Let's begin with the surface our binder covers: an exposed strand, with helices on either side and loops around the rim. It belongs to a bacterial 3-oxoacyl-[acyl-carrier-protein] reductase, an enzyme of fatty acid synthesis.

Here is the target sequence: MTYNASKAAVISLSKSLAKELAPHNILVNSVAPGSTLFPGGSWDRRQRENPAQIAQFIKDELPLGRFGRPEEVAAAVVFLASQQASLVTGACVTVDGCQSRSLI

And here is our starting minibinder, 87 residues long: RPPPGFGDDALVVLRLPPARPGASRRAWRRLVRRLLAAATPRSSNPVIDAIRRLARERGLEDIAVVRNPDLSPEEALRLFALDLRRR

In silico complex, binder last:
């Protein structure tokens, strides 16, 4: 499954669930993180094993020039669960620093 | 190499209402329990840990997060549809 096809499936699921569950006052959204760095993770391991390759990956693939952090993804998730997002349902929020070239 | 971010870490976020007085709390708890069991990670995930910490700091107790590596979107939909029909 390509990245675009998988993302479309997640967006469709969020829409379907959101419509079905809205009468029960349940909101449903999706968050699609980009490459995220944390100790012991796959990017952390790759960076230790081949730092030149990872430096090139950052240059080529990450427009903000860095990996995301777990707390940056968490902030989006918690926002979607808050009262401030009470009209947001059926959405997919990409949190990847514009890593993906997909419009959605 | 695979695109980063989606297949391993995509999250479906549900904001659940608080249990209402007189509502079927048993049915609601079964739904939440099935979602959590289907999404239970086999390893620690610092993103999930950060979500729990920040939600606790903000007083958000009625949130469920379904992690994609252990549950496909289609599986999540089936669990919801099954639980809703039992009501």

The binder lays its first strand alongside the target's, making backbone hydrogen bonds to the target's Leu27, Asn29 and Val31. Its second helix rests on the target helix running from Pro70, and its third meets the target's Leu13, Leu17 and Leu21. Every structure here is computed, as is every verdict on whether binding rises, falls or stays put; nothing is measured. Each trial mutates the running best binder and is compared with it.

## Trial 1: Loops and first strand

When F6P, D9E, V12M and L60I are introduced into the starting design, predicted binding improves greatly. On the binder's first strand, Val12 only grazes the target, whereas the longer, flexible Met12 packs against the target's Leu13, Ser14, Leu17 and Val28. In the binder's loops, Ile60 keeps the target's Ala81 and adds Ser82, while Pro6 and Glu9 touch only lightly. Methionine plausibly fills a hydrophobic space, but we cannot divide the credit. All four mutations go forward.

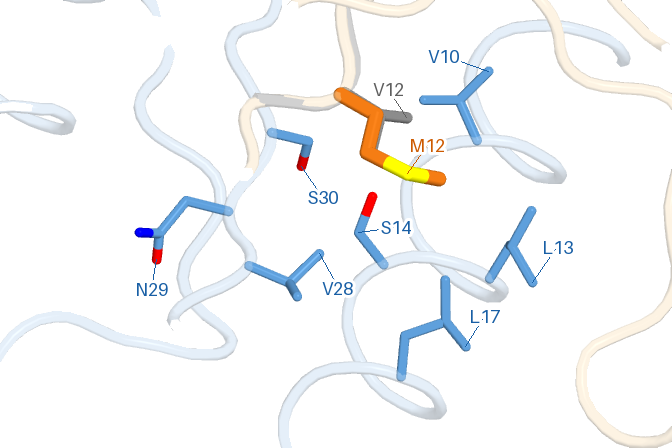
V12M near the target's Leu13, Ser14, Leu17 and Val28, with the old side chain gray, the new one orange and target residues blue. Dashes in these pictures mark polar contacts in a single prediction; only those that persist from model to model count as bonds in the text.

## Trial 2: Along the paired strand

Together, L11Y, V13Q, R15L and R20N render the binder less potent in the prediction. Binder positions 11, 13 and 15 all lose their backbone hydrogen bonds, and the pose shifts. Gln13 bonds to the target's Ser14, where valine packed on Val77. Tyr11 and Leu15 find other packing partners, and Asn20, in a loop, finds none. Lost strand pairing is the likely cost, and we keep the running best.

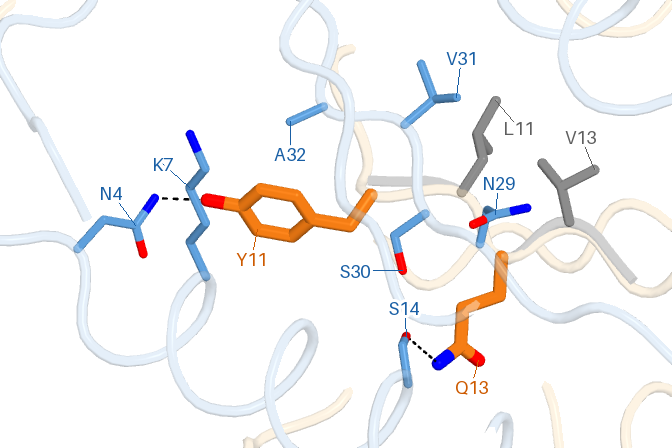
L11Y and V13Q, with the target's Lys7, Ser14, Asn29, Val31 and Ala32.

## Trial 3: Loop position 68

Scored against the target, N68S shows essentially no change in predicted affinity. The binder's Asn68 brushes the target's Ser6 and Val10; the smaller serine packs against both, and against Lys7. The added contact brings no clear benefit, so the mutation is set aside.

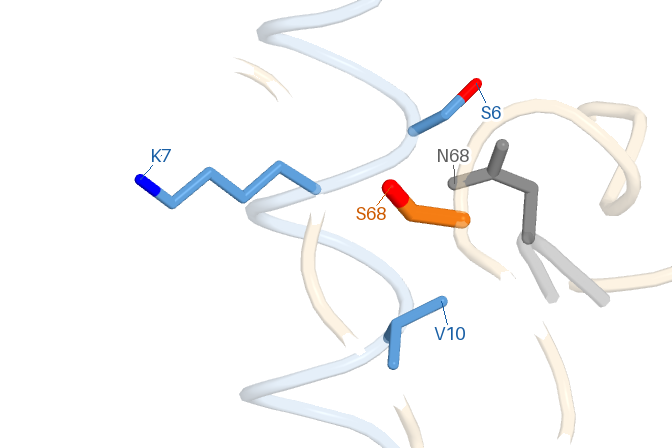
N68S beside the target's Ser6, Lys7 and Val10.

## Trial 4: Tyrosine at 15

R15Y is predicted to enhance affinity. Like arginine, tyrosine at this strand position keeps the backbone bond to the target's Leu27 and packs on Leu27 and Ala81. It also takes over the target's Ser82 from the binder's Ile60. A broad, uncharged ring probably suits this largely nonpolar patch. Tyr15 joins the running best.

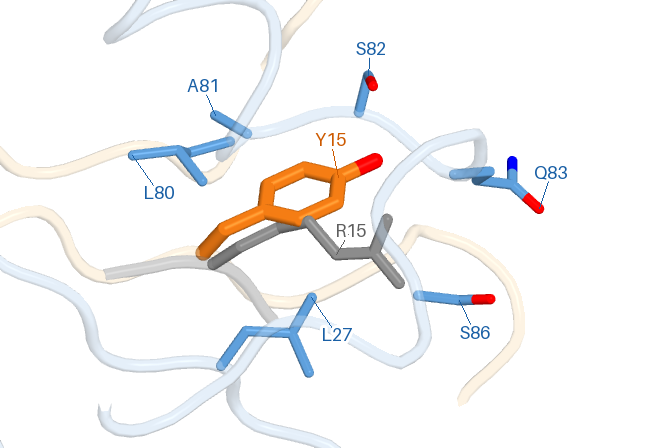
R15Y with the target's Leu27, Ala81, Ser82 and Gln83.

## Trial 5: Glutamate 9 and three leucines

Bearing E9D, L14Q, L31M and L35H, the binder is expected to bind much less strongly. Its first helix lets go of the target's Leu21 and Leu17, which the leucines at 31 and 35 had covered. On its strand, Gln14 meets the target's Ile26 instead of Val28, while Asp9 remains peripheral. Lost hydrophobic packing may explain the drop, though no mutation is isolated. None is kept.

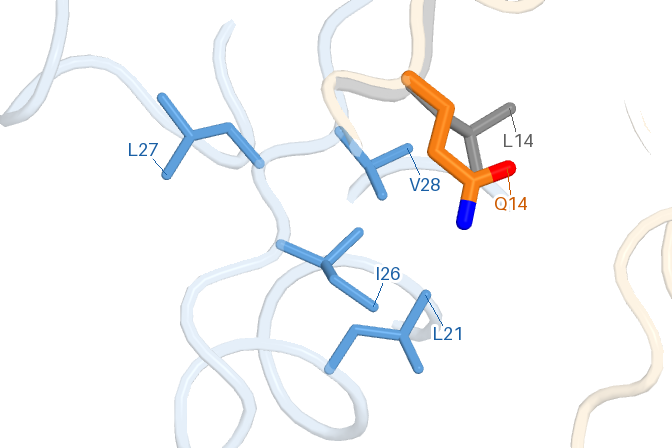
L14Q near the target's Leu21, Ile26, Leu27 and Val28.

## Trial 6: Just past the strand

When L16V enters the running best, modelled binding declines. Both side chains pack on the target's Ile26 from this binder loop, although elsewhere the binder's Leu35 loses the target's Leu17. The contacts offer no clear explanation, and leucine stays.

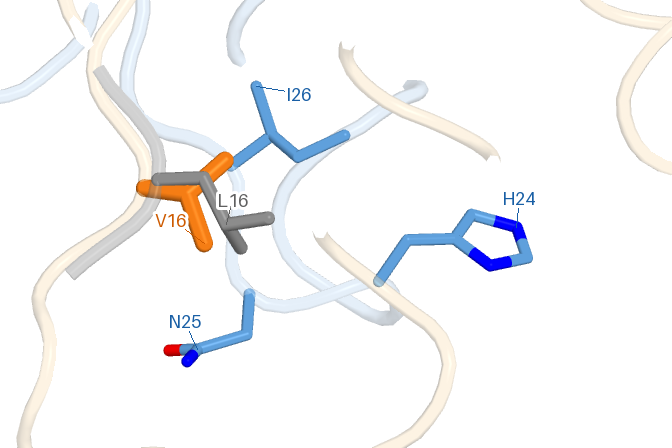
L16V beside the target's His24, Asn25 and Ile26.

## Trial 7: The second strand

V65S leaves the binder far less potent, by prediction. Its Val65 only skims the target's Val77, and serine makes no lasting contact. That seems too little to explain the loss. Valine favors strands and may support the binder's own core, which a small polar residue would do poorly. We retain valine.

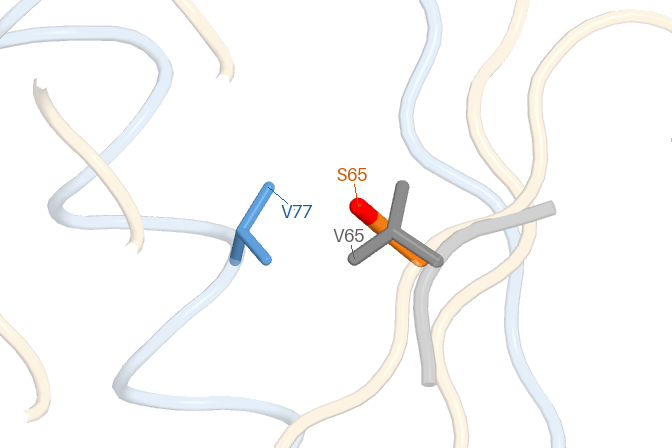
V65S with the target's Val77.

## Trial 8: Position 68 again

N68S, now scored with Tyr15 present, gives a gain in predicted affinity. Serine packs on the target's Ser6 and Val10, where asparagine only brushed Val10. The pose also shifts, bringing the binder's Ala10 onto the target's Ile11 and its Met12 onto the target's Val10. Since this mutation was neutral earlier, its value seems to depend on the surrounding design. Ser68 goes forward.

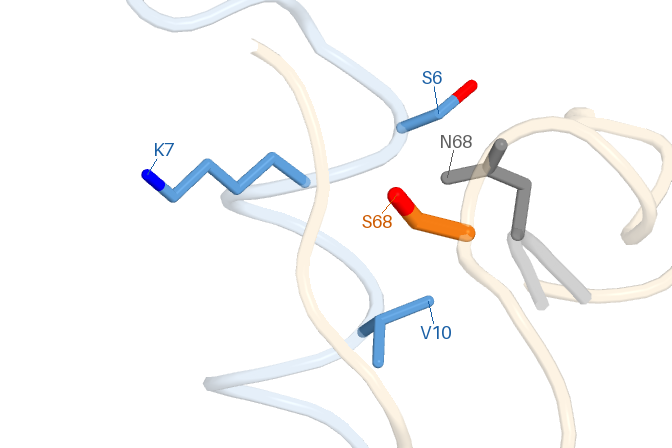
N68S next to the target's Ser6, Lys7 and Val10.

## Trial 9: Helices and chain ends

The combination of P3G, W28Q, F80L and R87K is predicted to lower affinity. In the binder's third helix, Phe80 packs on the target's Leu13 and Ser16, whereas Leu80 meets Leu17, Glu20 and Leu21. In its first helix, Gln28 keeps the target's Ile26 and adds His24, but Ser24 loses its hydrogen bonds to that histidine. Binder positions 3 and 87 make no steady contact either way. Removing two aromatic rings may unsettle the helices; we discard the set.

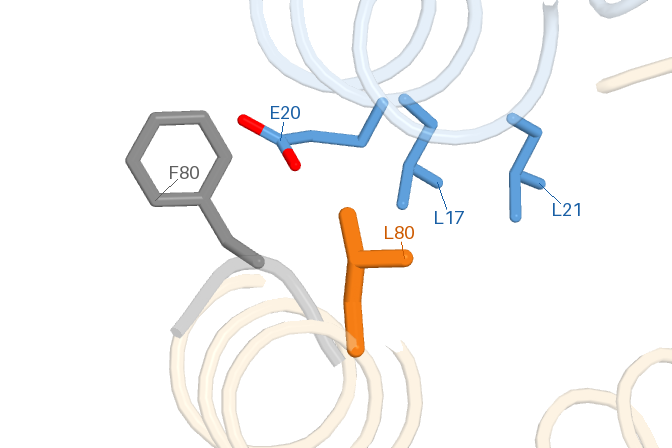
F80L with the target's Leu17, Glu20 and Leu21, the old binder overlaid on the new pose.

## Trial 10: Loop position 40

With T40R, the binder's computed binding strength is about unchanged. Neither threonine nor arginine engages the target, so the new charge probably faces solvent. The running best stands.

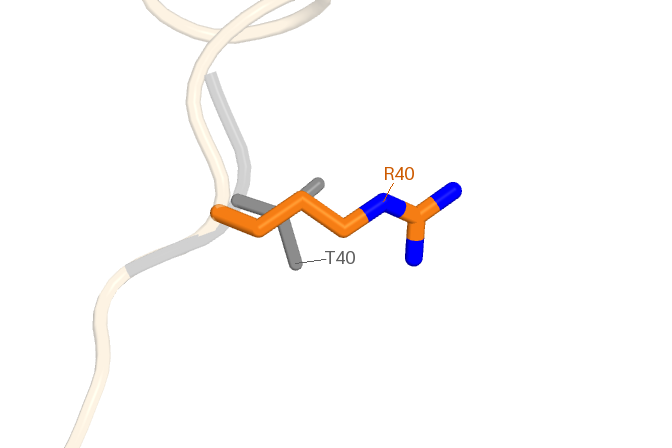
T40R, with no target residue close enough to be drawn.

## Trial 11: Leucine at 15

When Y15L is introduced, predicted binding declines steeply. Leucine preserves the backbone bond and the packing on the target's Leu27 and Ala81, but misses Ser82, which passes to the binder's Ile60. The binder's Ala10 and Met12 also lose their respective contacts with the target's Ile11 and Val10. Hydrophobicity alone apparently cannot replace the ring's reach, so tyrosine stays.

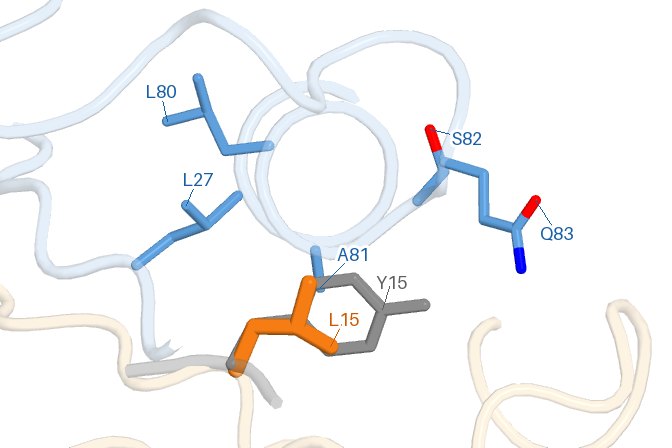
Y15L with the target's Leu27, Ala81 and Ser82.

## Trial 12: Loop, strand and helices

D8Y, Y15R, L54A and L79Q make the binder much less potent in the model. The pose shifts, and the binder's Tyr8 gains packing on the target's Tyr3 and a hydrogen bond to Ser35. However, Arg15 gives up the target's Ser82, Gln79 leaves the target's Leu13, and Ala54 offers the target's Val78 a smaller side chain. Any of these might contribute, and none goes forward.

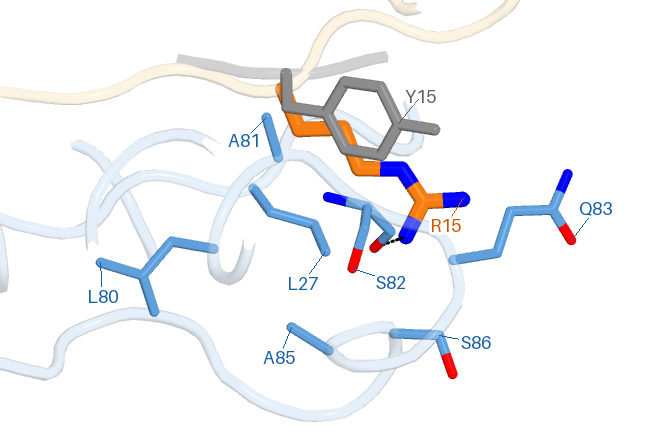
Y15R near the target's Leu27, Ala81, Ser82 and Gln83.

## Trial 13: Aspartate at 15

Scoring Y15D against the target gives a large predicted loss in affinity. The backbone bond survives, but the short aspartate packs only on the target's Ala81, abandoning Leu27 and Ser82. It likely covers too little and puts a charge on nonpolar surface. We keep tyrosine.

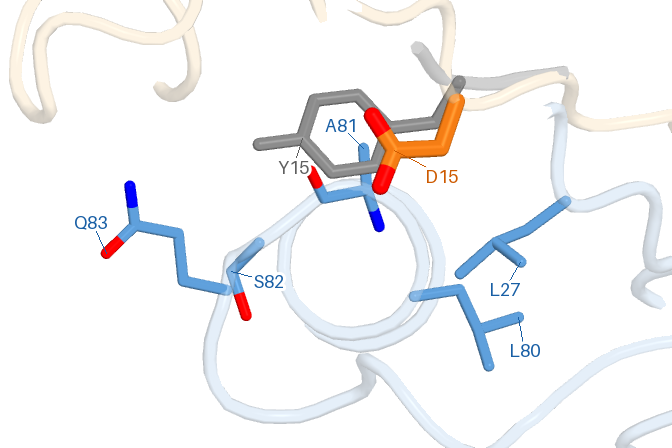
Y15D beside the target's Leu27, Ala81 and Ser82.

## Trial 14: Tyrosine at 11

L11Y comes out as affinity-preserving in the calculation. Like leucine, tyrosine makes the backbone bond to the target's Val31 and packs on Pro33. The ring evidently fits, which suggests it was not by itself what unpaired the strand in trial 2. With no gain, it is not adopted.

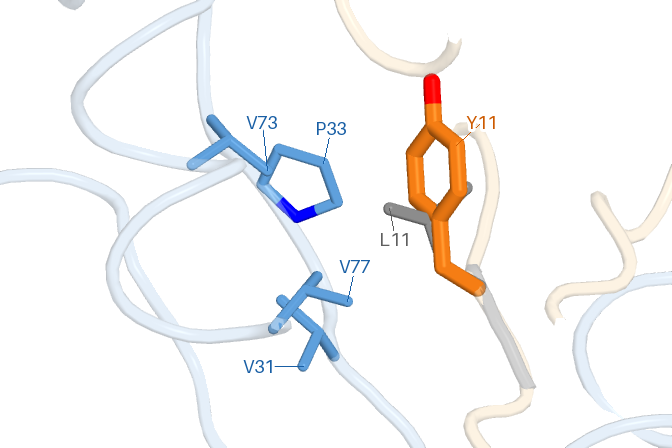
L11Y with the target's Val31, Pro33, Val73 and Val77.

## Trial 15: Tyrosine at 9

Carrying E9Y, the binder is expected to bind about as strongly as before. Tyrosine packs on the target's Pro33, which glutamate only grazed, but the binder's neighboring Gly7 loses its hydrogen bond to the target's Lys7. These effects may cancel, and Glu9 stays.

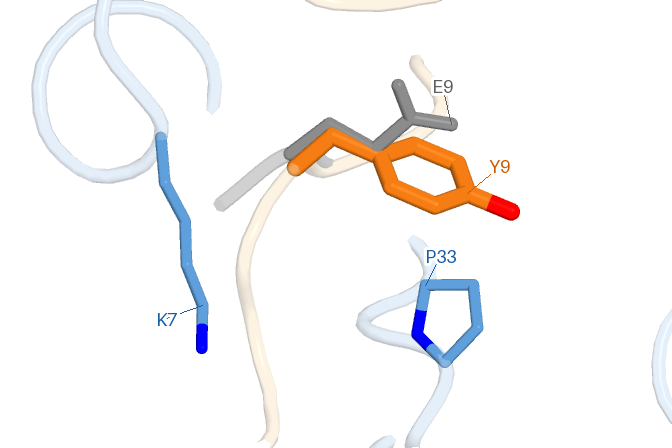
E9Y near the target's Lys7 and Pro33.

## Trial 16: Aspartate at 55

When A55D is introduced, predicted binding falls sharply. Ala55, in the binder's second helix, lightly touches the target's Val78. With aspartate, the complex cannot be modelled reliably, so we have no new contacts to read. A charged, larger group may be hard to accommodate here. Alanine stays.

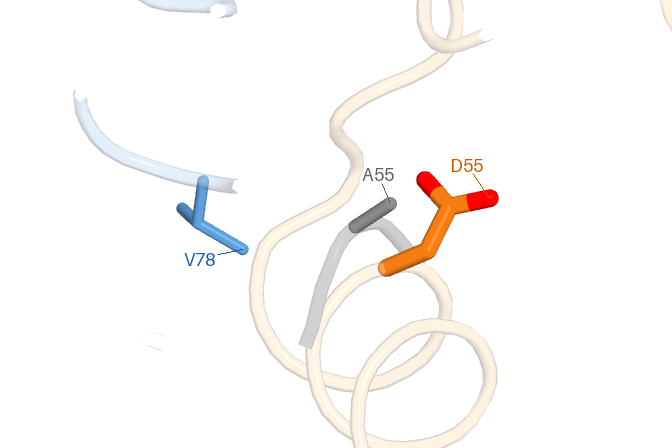
A55D beside the target's Val78.

## Trial 17: Isoleucine at 55

A55I renders the binder far less potent, as modelled. Isoleucine makes no steady target contact, and the binder's distant Pro18 and Arg20 lose the target's Gln83 and Asn25. Since charged and hydrophobic replacements both fare badly, limited room is a plausible explanation. Again we keep alanine.

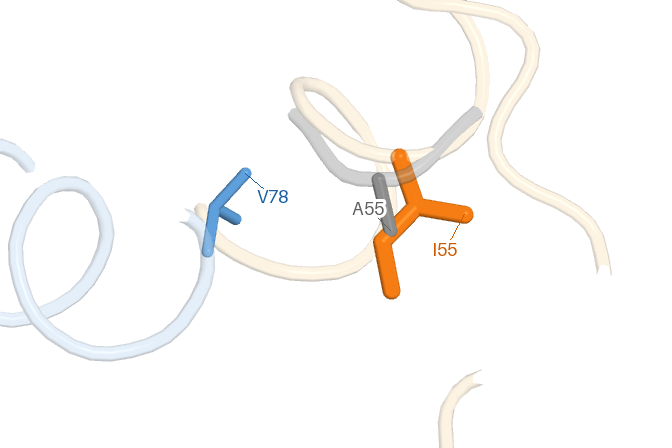
A55I beside the target's Val78.

## Trial 18: Across three helices

The variant with A27E, I51E, P73M and R86K shows a large loss in computed affinity. The binder's Glu51 still meets the target's Ala74 and Val77, but presses a charge against these nonpolar residues. Glu27 loses alanine's packing on the target's His24, Lys86 loses a faint contact with the target's Glu20, and Met73 gains a backbone bond to the target's Tyr3. Burying charge is a suspect, though not isolated. The set is dropped.

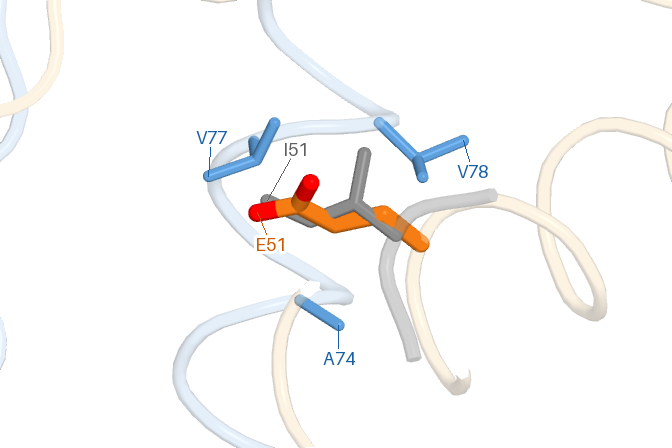
I51E against the target's Ala74, Val77 and Val78.

## Trial 19: Lysine at 51

I51K is predicted to lower affinity greatly. The binder's Ile51 packs on the target's Ala74 and Val77, while the lysine variant yields no trustworthy pose. Taken with the glutamate variant, this suggests that the patch resists charge of either sign. Isoleucine stays.

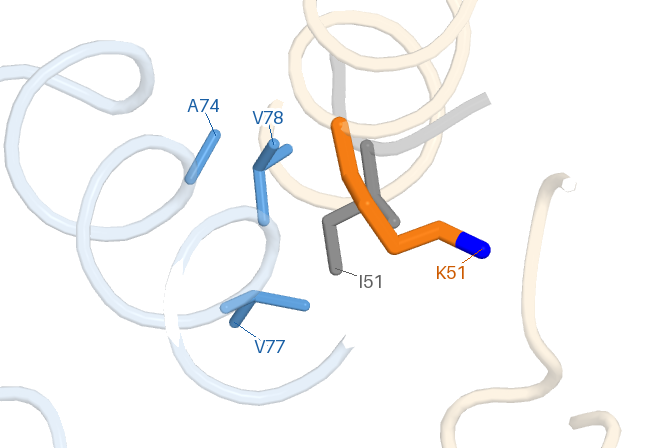
I51K near the target's Ala74, Val77 and Val78.

## What this target wants

The best design overall comes from trial 8 and carries F6P, D9E, V12M, R15Y, L60I and N68S. It is predicted to bind far better than the start, with a confidently modelled interface.

Here is its sequence: RPPPGPGDEALMVLYLPPARPGASRRAWRRLVRRLLAAATPRSSNPVIDAIRRLARERGIEDIAVVRSPDLSPEEALRLFALDLRRR

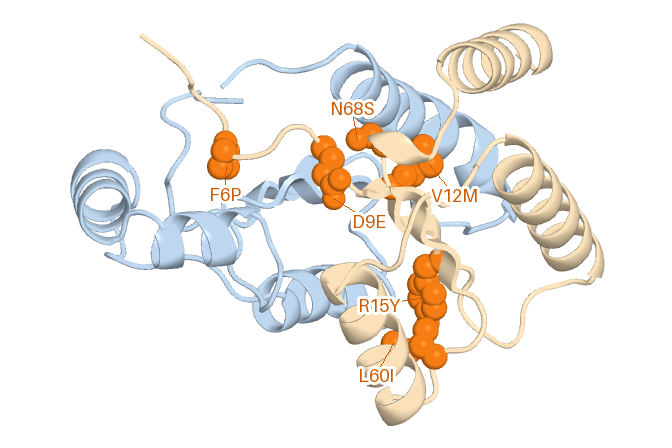
The final complex, with the target pale blue, the binder pale orange and side chains that differ from the start as orange spheres.

The predictions favor a binder strand paired, through positions 11, 13 and 15, with the target's Val31, Asn29 and Leu27. At binder position 15 they prefer tyrosine, spanning the target's Leu27, Ala81 and Ser82, to arginine, leucine or aspartate. Binder position 11 accepts leucine or tyrosine, while Met12, never tested alone, supplies a long hydrophobic side chain toward the target's Leu13, Leu17 and Val28.

Around that strand, the predictions favor nonpolar packing, especially the binder's Ile51 against the target's Ala74 and Val77. They also favor keeping the binder's Leu16, Ala55 and Val65, and a small Ser68 in the Tyr15 background. Binder positions 9 and 40 tolerate the changes tried. What they advise against is unpairing the strand, enlarging position 55, and placing charge on the target's nonpolar patches.